How does an antibody grip a surface where a helix rich in acidic side chains lies beside strands that mix basic, acidic and hydrophobic ones? Covering polar groups strips away their water, so a binder must offer them partners while also fitting the nonpolar patches. The surface here belongs to the WGR domain of chicken poly [ADP-ribose] polymerase 1, and the binder is an antibody Fv. All structures and binding outcomes below come from computation, and none has been measured.

Target sequence: SAHVFEKGGKIFSATLGLVDIVKGTNSYYKLQLLEDDRESRYWVFRSWGRVGTVIGSNKLEQMPSKEDAVEHFLNLYEEKTGNSWHSKNFTKYPKKF

Starting design: VH: EVQLVQSGAEVKKPGESLKISCKGSGYKSTGNGFGWVRQMPGKGLEWMGMIFLASSKTYYSEKFKVQVTISADKSISTAYLQWSSLKASDTAMYYCARTSPTNPNVYAYWGQGTLVTVSS VL: DIVMTQTPLSLSVTPGQPASISCRSSQSLVYGFGEAYLHWYLQKPGQSPQLLIYEVSNRASGVPDRFSGSGSGTDFTLKISRVEAEDVGVYYCMQSRNFPLTFGQGTKVEIK

The two are predicted to dock like this:
Amino acid sequence: SAHVFEKGGKIFSATLGLVDIVKGTNSYYKLQLLEDDRESRYWVFRSWGRVGTVIGSNKLEQMPSKEDAVEHFLNLYEEKTGNSWHSKNFTKYPKKF
Amino acid sequence: EVQLVQSGAEVKKPGESLKISCKGSGYKSTGNGFGWVRQMPGKGLEWMGMIFLASSKTYYSEKFKVQVTISADKSISTAYLQWSSLKASDTAMYYCARTSPTNPNVYAYWGQGTLVTVSS
Amino acid sequence: DIVMTQTPLSLSVTPGQPASISCRSSQSLVYGFGEAYLHWYLQKPGQSPQLLIYEVSNRASGVPDRFSGSGSGTDFTLKISRVEAEDVGVYYCMQSRNFPLTFGQGTKVEIK
Repeated sequence: SAHVFEKGGKIFSATLGLVDIVKGTNSYYKLQLLEDDRESRYWVFRSWGRVGTVIGSNKLEQMPSKEDAVEHFLNLYEEKTGNSWHSKNFTKYPKKF
Repeated sequence: EVQLVQSGAEVKKPGESLKISCKGSGYKSTGNGFGWVRQMPGKGLEWMGMIFLASSKTYYSEKFKVQVTISADKSISTAYLQWSSLKASDTAMYYCARTSPTNPNVYAYWGQGTLVTVSS
Repeated sequence: DIVMTQTPLSLSVTPGQPASISCRSSQSLVYGFGEAYLHWYLQKPGQSPQLLIYEVSNRASGVPDRFSGSGSGTDFTLKISRVEAEDVGVYYCMQSRNFPLTFGQGTKVEIK
């Protein structure tokens, strides 16, 4: 089994939403960094789709190290939101979560 | 925009050493991988190995593992491929390739190639 | 090591006609829930390889929709619905499921 990675008081998990009122869509994107309960193994997990539908998919990526997993998580968060994971202020950007 | 610029063509003699480089720009230097791919004249692509920048972990094809050394300098986003003693059979085109920031499982960006010619 | 076998190794196509390239792996390329770790590259004459399709069926940025990928587990197909002159080159499949990463032999696509 695995658990969500925590470091420095931060839990590496995000659940993001994107609503398009004109098109009537409500999309979600879940992003987690997972650490094996026993061994030094790390994954980045993603789940995405449309709320209330069967539209969506999942992806689980094993990473070669903790450092590589953290960097991948940070890059994904920034791609999806336009914000740094470490930022104290969140800015909503067009077409981003 | 990610760009990979490789060092220039080399003409060498057997027994000489060589270190070629691949400099990335427009890309975060950590958390991503650089790979090296050989293409002998008229032949297909051969994966030689790669380095993950955040951890400095390296992986090699068994064929190349004692033939070359792969390294990187994270501070200047540069990967290296190095021979201690070249052979004529090392004559080939050498490509570097890099994963994207959001997909570590695939080479999204490729350098222009470095032609290495080893002859007496 | 995972062996990647492409067929055919060479393909001569009339412009505007479809083309299909097969790639088979010696082991499953699936990990977890997602698509298999199978990718396609195109090397046009005199150029570096370029990513065409990643993770079986996802087109890389700028790749026309006449290119499509499909497959499962160990058997994968790249299709070009209507071959154009700029599609000439050598197509490679590559797996990234296990180290070492491995390429297929390449399929040279030419215009008749």

Numbering is sequential along each chain. Binder residues carry the label VH or VL, and unlabelled residues belong to the target. Each variant is made from, and compared with, the parent sequence, meaning the best design so far.

## Variant 1

Problem: What does VH F52H, in CDR-H2, do to predicted affinity?

Solution: Predicted affinity decreases. VH Phe52 rests against Pro64 and Asp68, whereas the histidine variant cannot be placed reliably. A smaller, more polar ring probably covers this patch less well. The parent sequence stays.

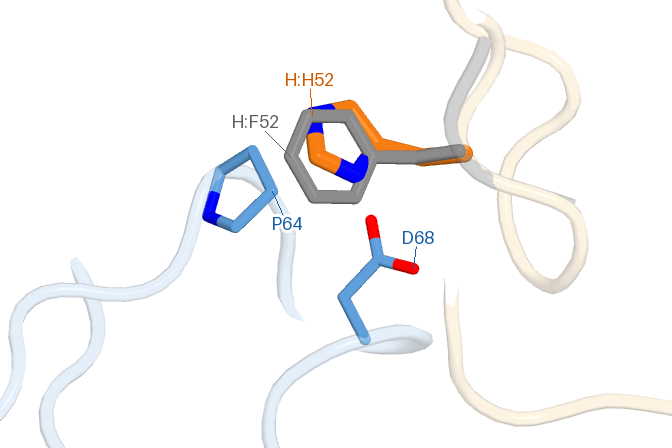
VH F52H beside Pro64 and Asp68, with the old side chain gray, the new one orange and target residues blue. Here and below, any dashes link polar atoms that lie close in one sampled model; the text counts only contacts that most of the models share.

## Variant 2

Problem: How does VH S55N+T102E, spanning CDR-H2 and CDR-H3, fare?

Solution: The modelled interaction gets much weaker, and the pair is dropped. VH Ser55 hydrogen-bonds to Asp68, and VH Thr102 lies against Asn75, Leu76 and Glu79. The variant has no dependable bound arrangement. A glutamate near Glu79 could be repelled, but either substitution may be responsible.

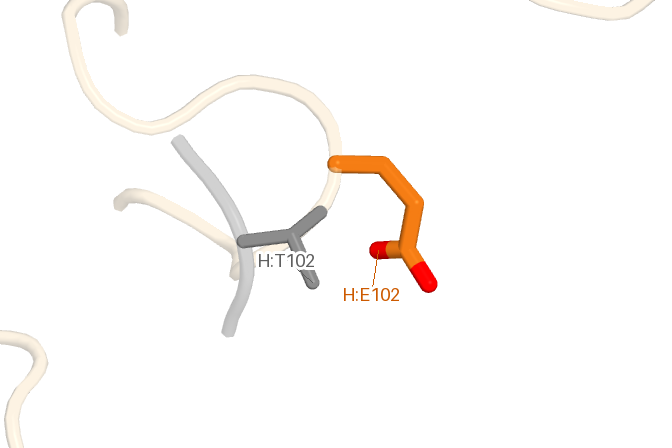
VH T102E, with the old binder overlaid on the new pose and no target residue close enough to draw.

## Variant 3

Problem: What follows from VH K28P + VL Y37I, in CDR-H1 and CDR-L1?

Solution: The predicted effect is strongly negative, so neither is kept. VH Lys28 hydrogen-bonds to Asn75 and forms a salt bridge with Glu78, while VL Tyr37 hydrogen-bonds to the Leu60 backbone. Neither new side chain can make such bonds, although the variant's placement is uncertain and their effects cannot be separated.

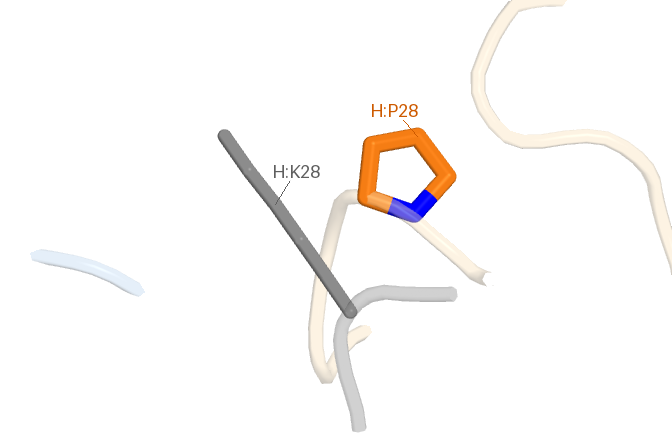
VH K28P, with the old binder laid onto the new pose and no target residue within drawing range.

## Variant 4

Problem: Does CDR-H3 gain or lose from VH T102Y?

Solution: Predicted affinity probably decreases, and threonine stays. Tyrosine keeps the contacts with Asn75 and Glu79 but loses Leu76, and the hydrogen bond from VH Asn105 to Glu61 disappears. The compact threonine may fit the helix more closely.

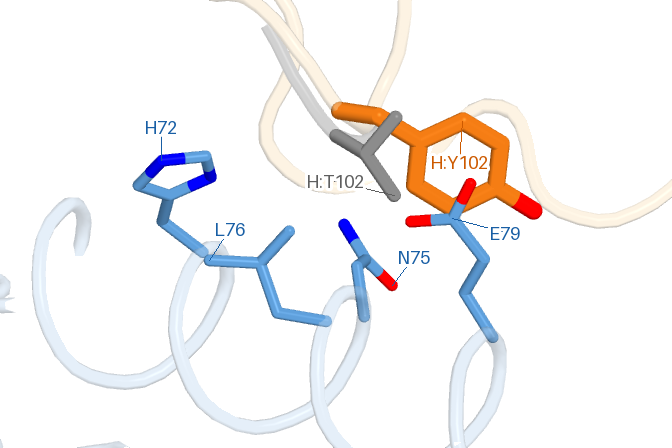
VH T102Y with His72, Asn75, Leu76 and Glu79.

## Variant 5

Problem: What happens with VH S55K + VL E55W, in CDR-H2 and CDR-L2?

Solution: Predicted affinity is about unchanged, and the parent sequence stands. VH Lys55 trades serine's hydrogen bond to Asp68 for contact with Ser65 and Glu67. VL Trp55 lies against Lys59 and Glu61, removing both a salt bridge to the former and a like-charge approach to the latter. Gains and losses may cancel.

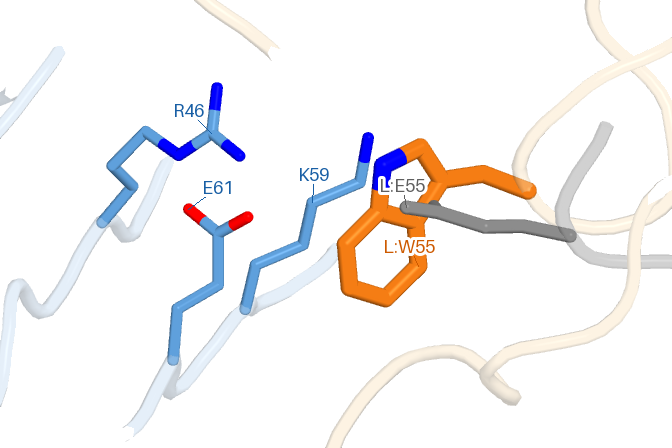
VL E55W with Arg46, Lys59 and Glu61.

## Variant 6

Problem: How does CDR-H2 respond to VH F52W?

Solution: The modelled interaction gets slightly stronger, and the substitution is carried forward. Tryptophan retains phenylalanine's contacts with Pro64 and Asp68 and also reaches Met63, while the VH Ala54 backbone gains a hydrogen bond to Asp68. Together with the histidine result, this suggests that the patch favors a broad, largely nonpolar ring.

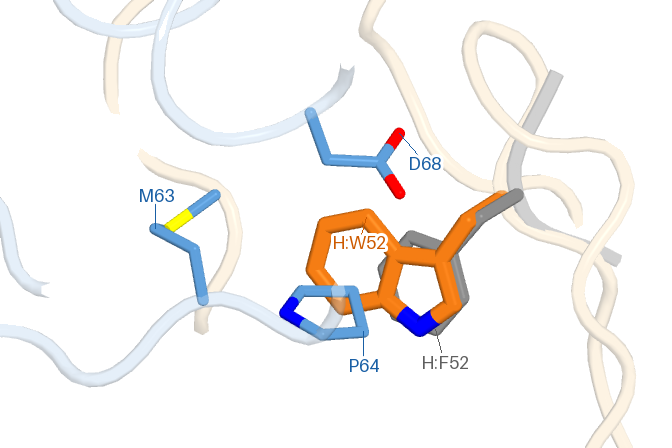
VH F52W with Met63, Pro64 and Asp68.

## Variant 7

Problem: What is the effect of VH N103S, in CDR-H3?

Solution: The predicted effect is neutral, so asparagine stays. It only grazes Lys59, Glu61 and His72, and serine only grazes His72. Hydrogen bonds from the VH Pro101 backbone to Asn75 and from VH Asn105 to Glu61 vanish, which suggests that neither is essential.

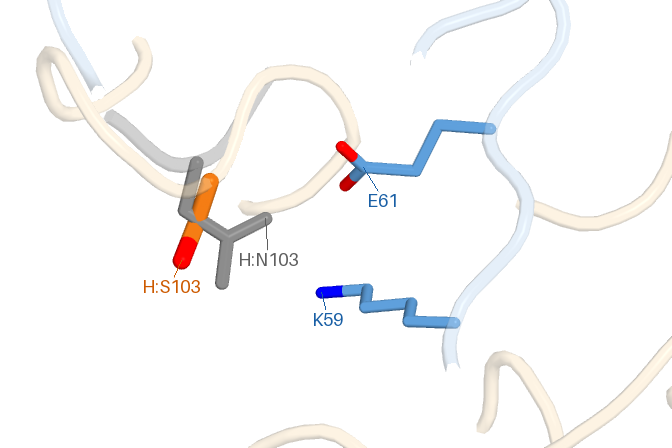
VH N103S with Lys59 and Glu61.

## Variant 8

Problem: What if the same position takes a charge, as VH N103E?

Solution: Predicted affinity increases slightly, and glutamate joins the parent sequence. Where asparagine made glancing contact, VH Glu103 forms salt bridges with Arg46 and Lys59, and the VH Thr102 backbone gains a hydrogen bond to Arg46. Charge pairing probably supplies the benefit, perhaps tempered by the nearby negative charge of Glu61.

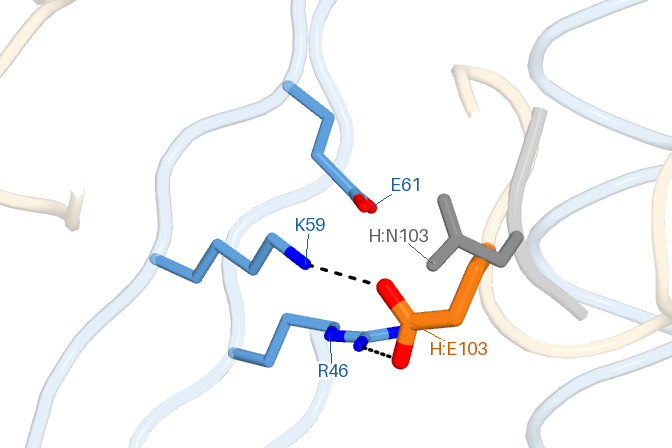
VH N103E with Arg46, Lys59 and Glu61.

## Variant 9

Problem: How does VH S55Y, in CDR-H2, compare?

Solution: Predicted affinity decreases sharply, and serine is retained. VH Ser55 hydrogen-bonds to Asp68 through both backbone and side chain, while tyrosine yields no trustworthy pose. Its rigid ring may not fit here. Size alone is an incomplete explanation, since flexible lysine is tolerated in the pair of variant 5.

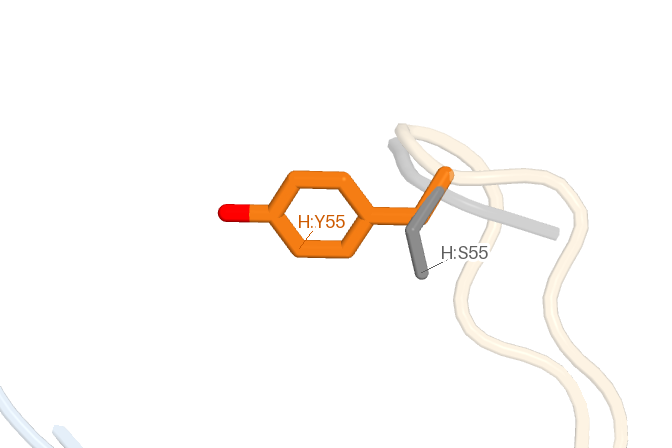
VH S55Y, with the old binder superimposed on the new pose and no target residue near enough to show.

## Variant 10

Problem: What comes of VH A54H+P104H, in CDR-H2 and CDR-H3?

Solution: The modelled interaction gets far weaker, and both are discarded. VH Ala54 sits against Glu67 and Asp68, and VH Pro104 against Glu61, Met63 and His72. Histidine could crowd either spot, but the new complex is too uncertain to show which.

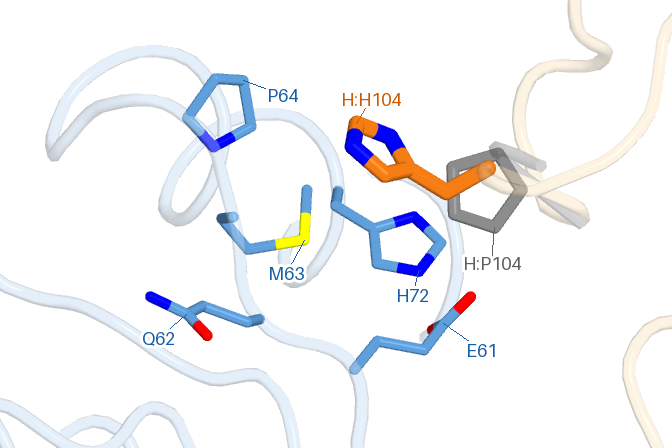
VH P104H with Glu61, Gln62, Met63, Pro64 and His72.

## Variant 11

Problem: How does CDR-L1 take VL Y31M+F33Y?

Solution: The predicted effect is negative, leaving the parent sequence in place. VL Tyr31 hydrogen-bonds to Trp43 and Gln62, whereas methionine makes no lasting contact. VL Phe33 lies against Phe45, Asn58 and Leu60, whereas tyrosine merely brushes Asn58. Both positions lose their hold on the strands, so either could account for the decline.

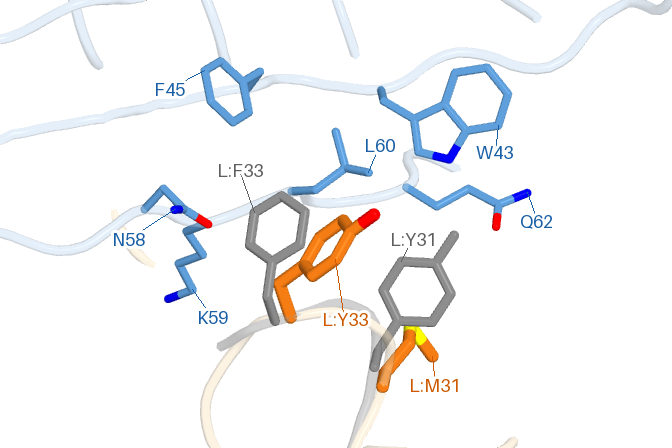
VL Y31M+F33Y with Trp43, Phe45, Asn58, Lys59, Leu60 and Gln62.

## Variant 12

Problem: What does VH P104G do in CDR-H3?

Solution: The modelled interaction gets weaker, so proline stays. Its ring contacts Glu61, Met63 and His72, while glycine scarcely reaches Glu61. The VH Thr102 backbone also loses its hydrogen bond to Arg46. Proline probably both fills this space and holds the loop in shape.

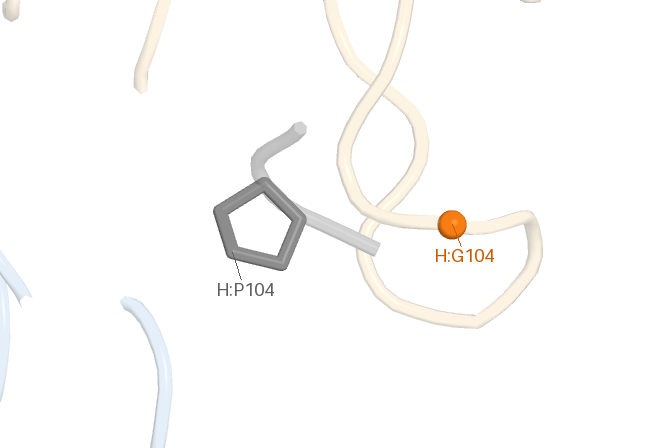
VH P104G, with the old binder overlaid on the new pose and no target residue close enough to appear.

## Variant 13

Problem: Where does VH N32S + VL L101Y, in CDR-H1 and CDR-L3, leave predicted affinity?

Solution: Predicted affinity holds roughly level, and the pair is not adopted. Serine loses the hydrogen bond from VH Asn32 to Asp68, and neither residue at VL position 101 steadily engages the target. New CDR-H1 hydrogen bonds to Glu71, Asn75 and Glu79 may compensate.

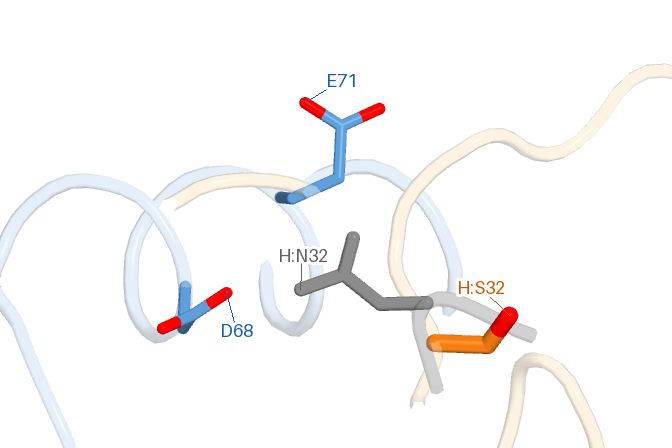
VH N32S with Asp68 and Glu71.

## Variant 14

Problem: What results from VH W52V+K57A, both in CDR-H2?

Solution: Predicted affinity decreases greatly, and neither is kept. VH Trp52 covers Met63, Pro64 and Asp68, while VH Lys57 contacts Pro64 and Ser65 and hydrogen-bonds to the Pro64 backbone. The variant cannot be positioned with confidence. Shortening both side chains plausibly releases this target loop, though their individual shares are unknown.

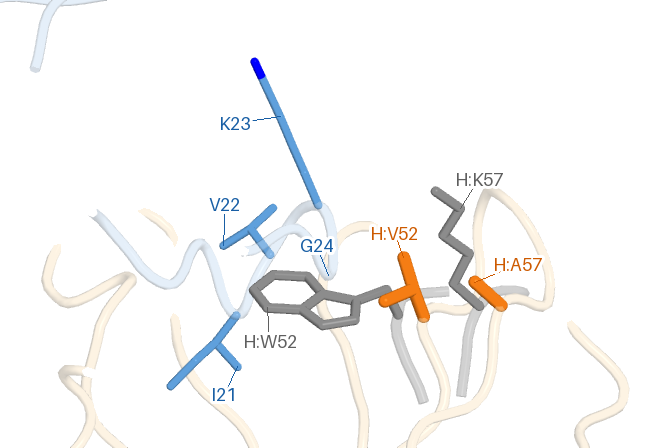
VH W52V+K57A, with the old binder laid onto the new pose and Ile21, Val22, Lys23 and Gly24 drawn.

## Variant 15

Problem: How does VL F33S, in CDR-L1, fare?

Solution: The modelled interaction is about as strong as before, and phenylalanine stays. Serine gives up the ring's packing against Phe45, Asn58 and Leu60, keeping only a faint touch on Asn58. The contacts do not explain why this costs so little, but the ring appears dispensable.

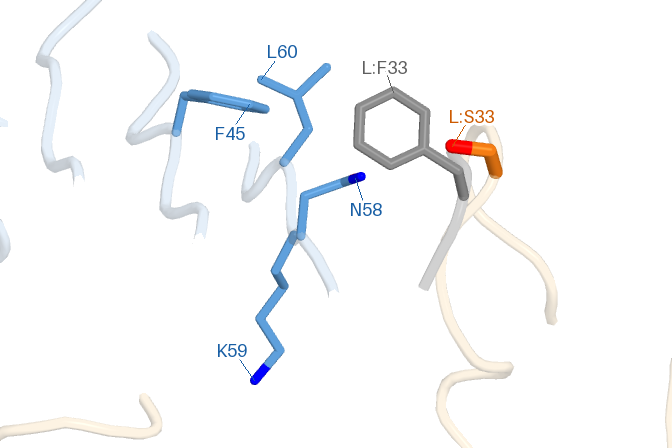
VL F33S with Phe45, Asn58, Lys59 and Leu60.

## Variant 16

Problem: What follows from VH N105F + VL E35N, in CDR-H3 and CDR-L1?

Solution: Predicted affinity increases, and both enter the parent sequence. Neither old residue has a persistent target contact at this stage. Now VH Phe105 rests on Met63, and VL Asn35 against Lys59. An aromatic ring suits methionine's nonpolar side chain, and shedding a negative charge may help near an acidic site, but the credit belongs to the pair.

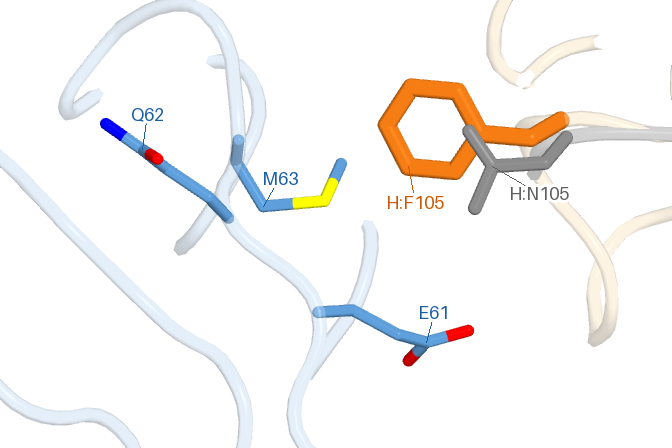
VH N105F with Glu61, Gln62 and Met63.

## Variant 17

Problem: What is the effect of VL Y31D, in CDR-L1?

Solution: The predicted effect is negative, and tyrosine is retained. It hydrogen-bonds to Trp43 and Gln62 and lies against both, as well as Leu60. Aspartate sustains none of this. Since methionine also loses contact here, the position seems to need a ring with a polar tip.

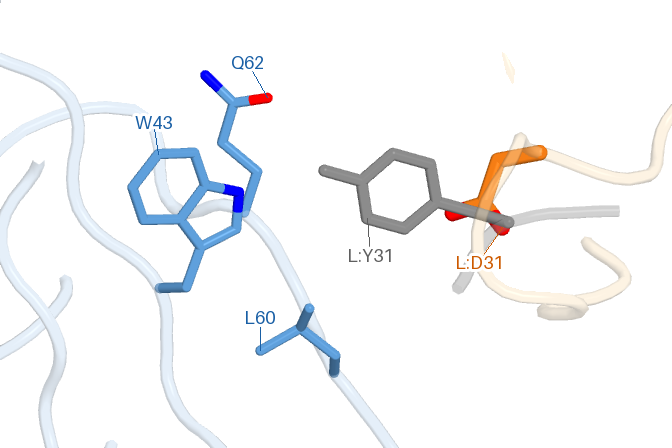
VL Y31D with Trp43, Leu60 and Gln62.

## Variant 18

Problem: How does VH T99V + VL A36T, in CDR-H3 and CDR-L1, compare?

Solution: Predicted affinity hardly moves, so the parent sequence stands. Neither position steadily touches the target before or after, which may explain the indifference. VL Asn35 gains hydrogen bonds to the Asn58 and Leu60 backbones, while some packing is lost elsewhere.

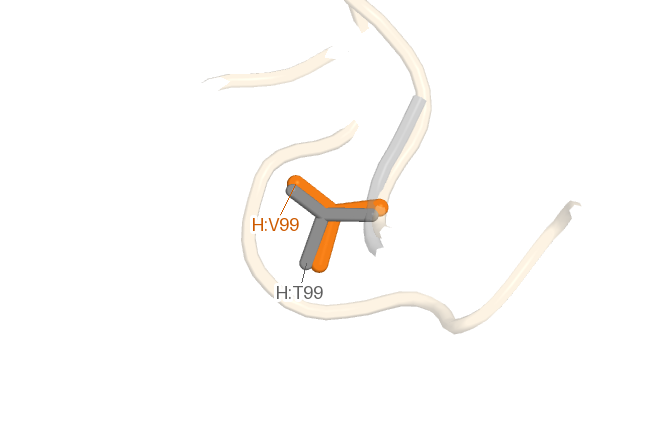
VH T99V, with no target residue close enough to draw.

## Variant 19

Problem: What does VH S55N, in CDR-H2, do alone?

Solution: The modelled interaction gets much weaker, and serine stays. Its hydrogen bonds to Asp68 give way to a complex with no reliable geometry. Asparagine is polar too, but its amide may not match serine's fit. This substitution could be enough to explain variant 2, though the parent sequence differs, so the effect of VH T102E remains unknown.

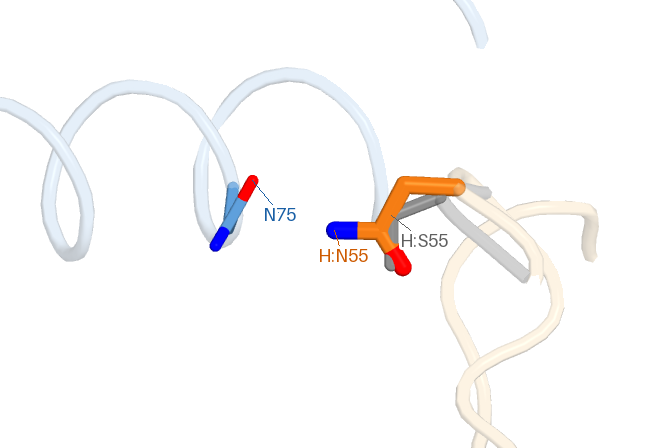
VH S55N, with the old binder superimposed on the new pose and Asn75 drawn.

## What the predictions favor

The best design carries VH F52W+N103E+N105F + VL E35N. Its predicted affinity is far higher than that of the starting design, and its interface is modelled with moderate confidence.

Final design: VH: EVQLVQSGAEVKKPGESLKISCKGSGYKSTGNGFGWVRQMPGKGLEWMGMIWLASSKTYYSEKFKVQVTISADKSISTAYLQWSSLKASDTAMYYCARTSPTEPFVYAYWGQGTLVTVSS VL: DIVMTQTPLSLSVTPGQPASISCRSSQSLVYGFGNAYLHWYLQKPGQSPQLLIYEVSNRASGVPDRFSGSGSGTDFTLKISRVEAEDVGVYYCMQSRNFPLTFGQGTKVEIK

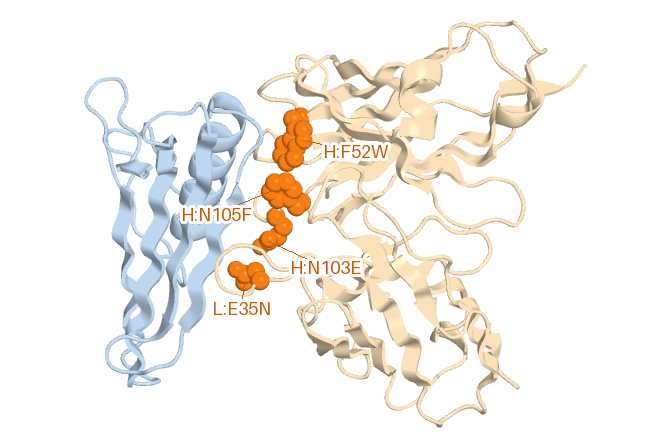
The whole final complex, with the target pale blue, the binder pale orange and side chains that differ from the start as orange spheres.

In CDR-H2, the predictions favor a broad aromatic ring at VH position 52 over Met63, Pro64 and Asp68, and serine at VH position 55 bonded to Asp68. VH Ala54 and VH Lys57 also line this patch, although each is changed only as part of a pair.

In CDR-H3, they favor an acidic side chain at VH position 103 facing Arg46 and Lys59, proline at VH position 104 against Met63 and His72, and probably threonine at VH position 102 on the helix. VH Phe105 on Met63 and VL Asn35 on Lys59 are favored together. Along the strands, VL Tyr31 is preferred for its ring and its hydrogen bonds to Trp43 and Gln62, whereas VL Phe33 can shrink to serine at little predicted cost.

The predictions argue against histidine at VH position 52, asparagine or tyrosine at VH position 55, glycine at VH position 104 and aspartate at VL position 31. They also strongly disfavor the combinations VH W52V+K57A, VH A54H+P104H and VH K28P + VL Y37I.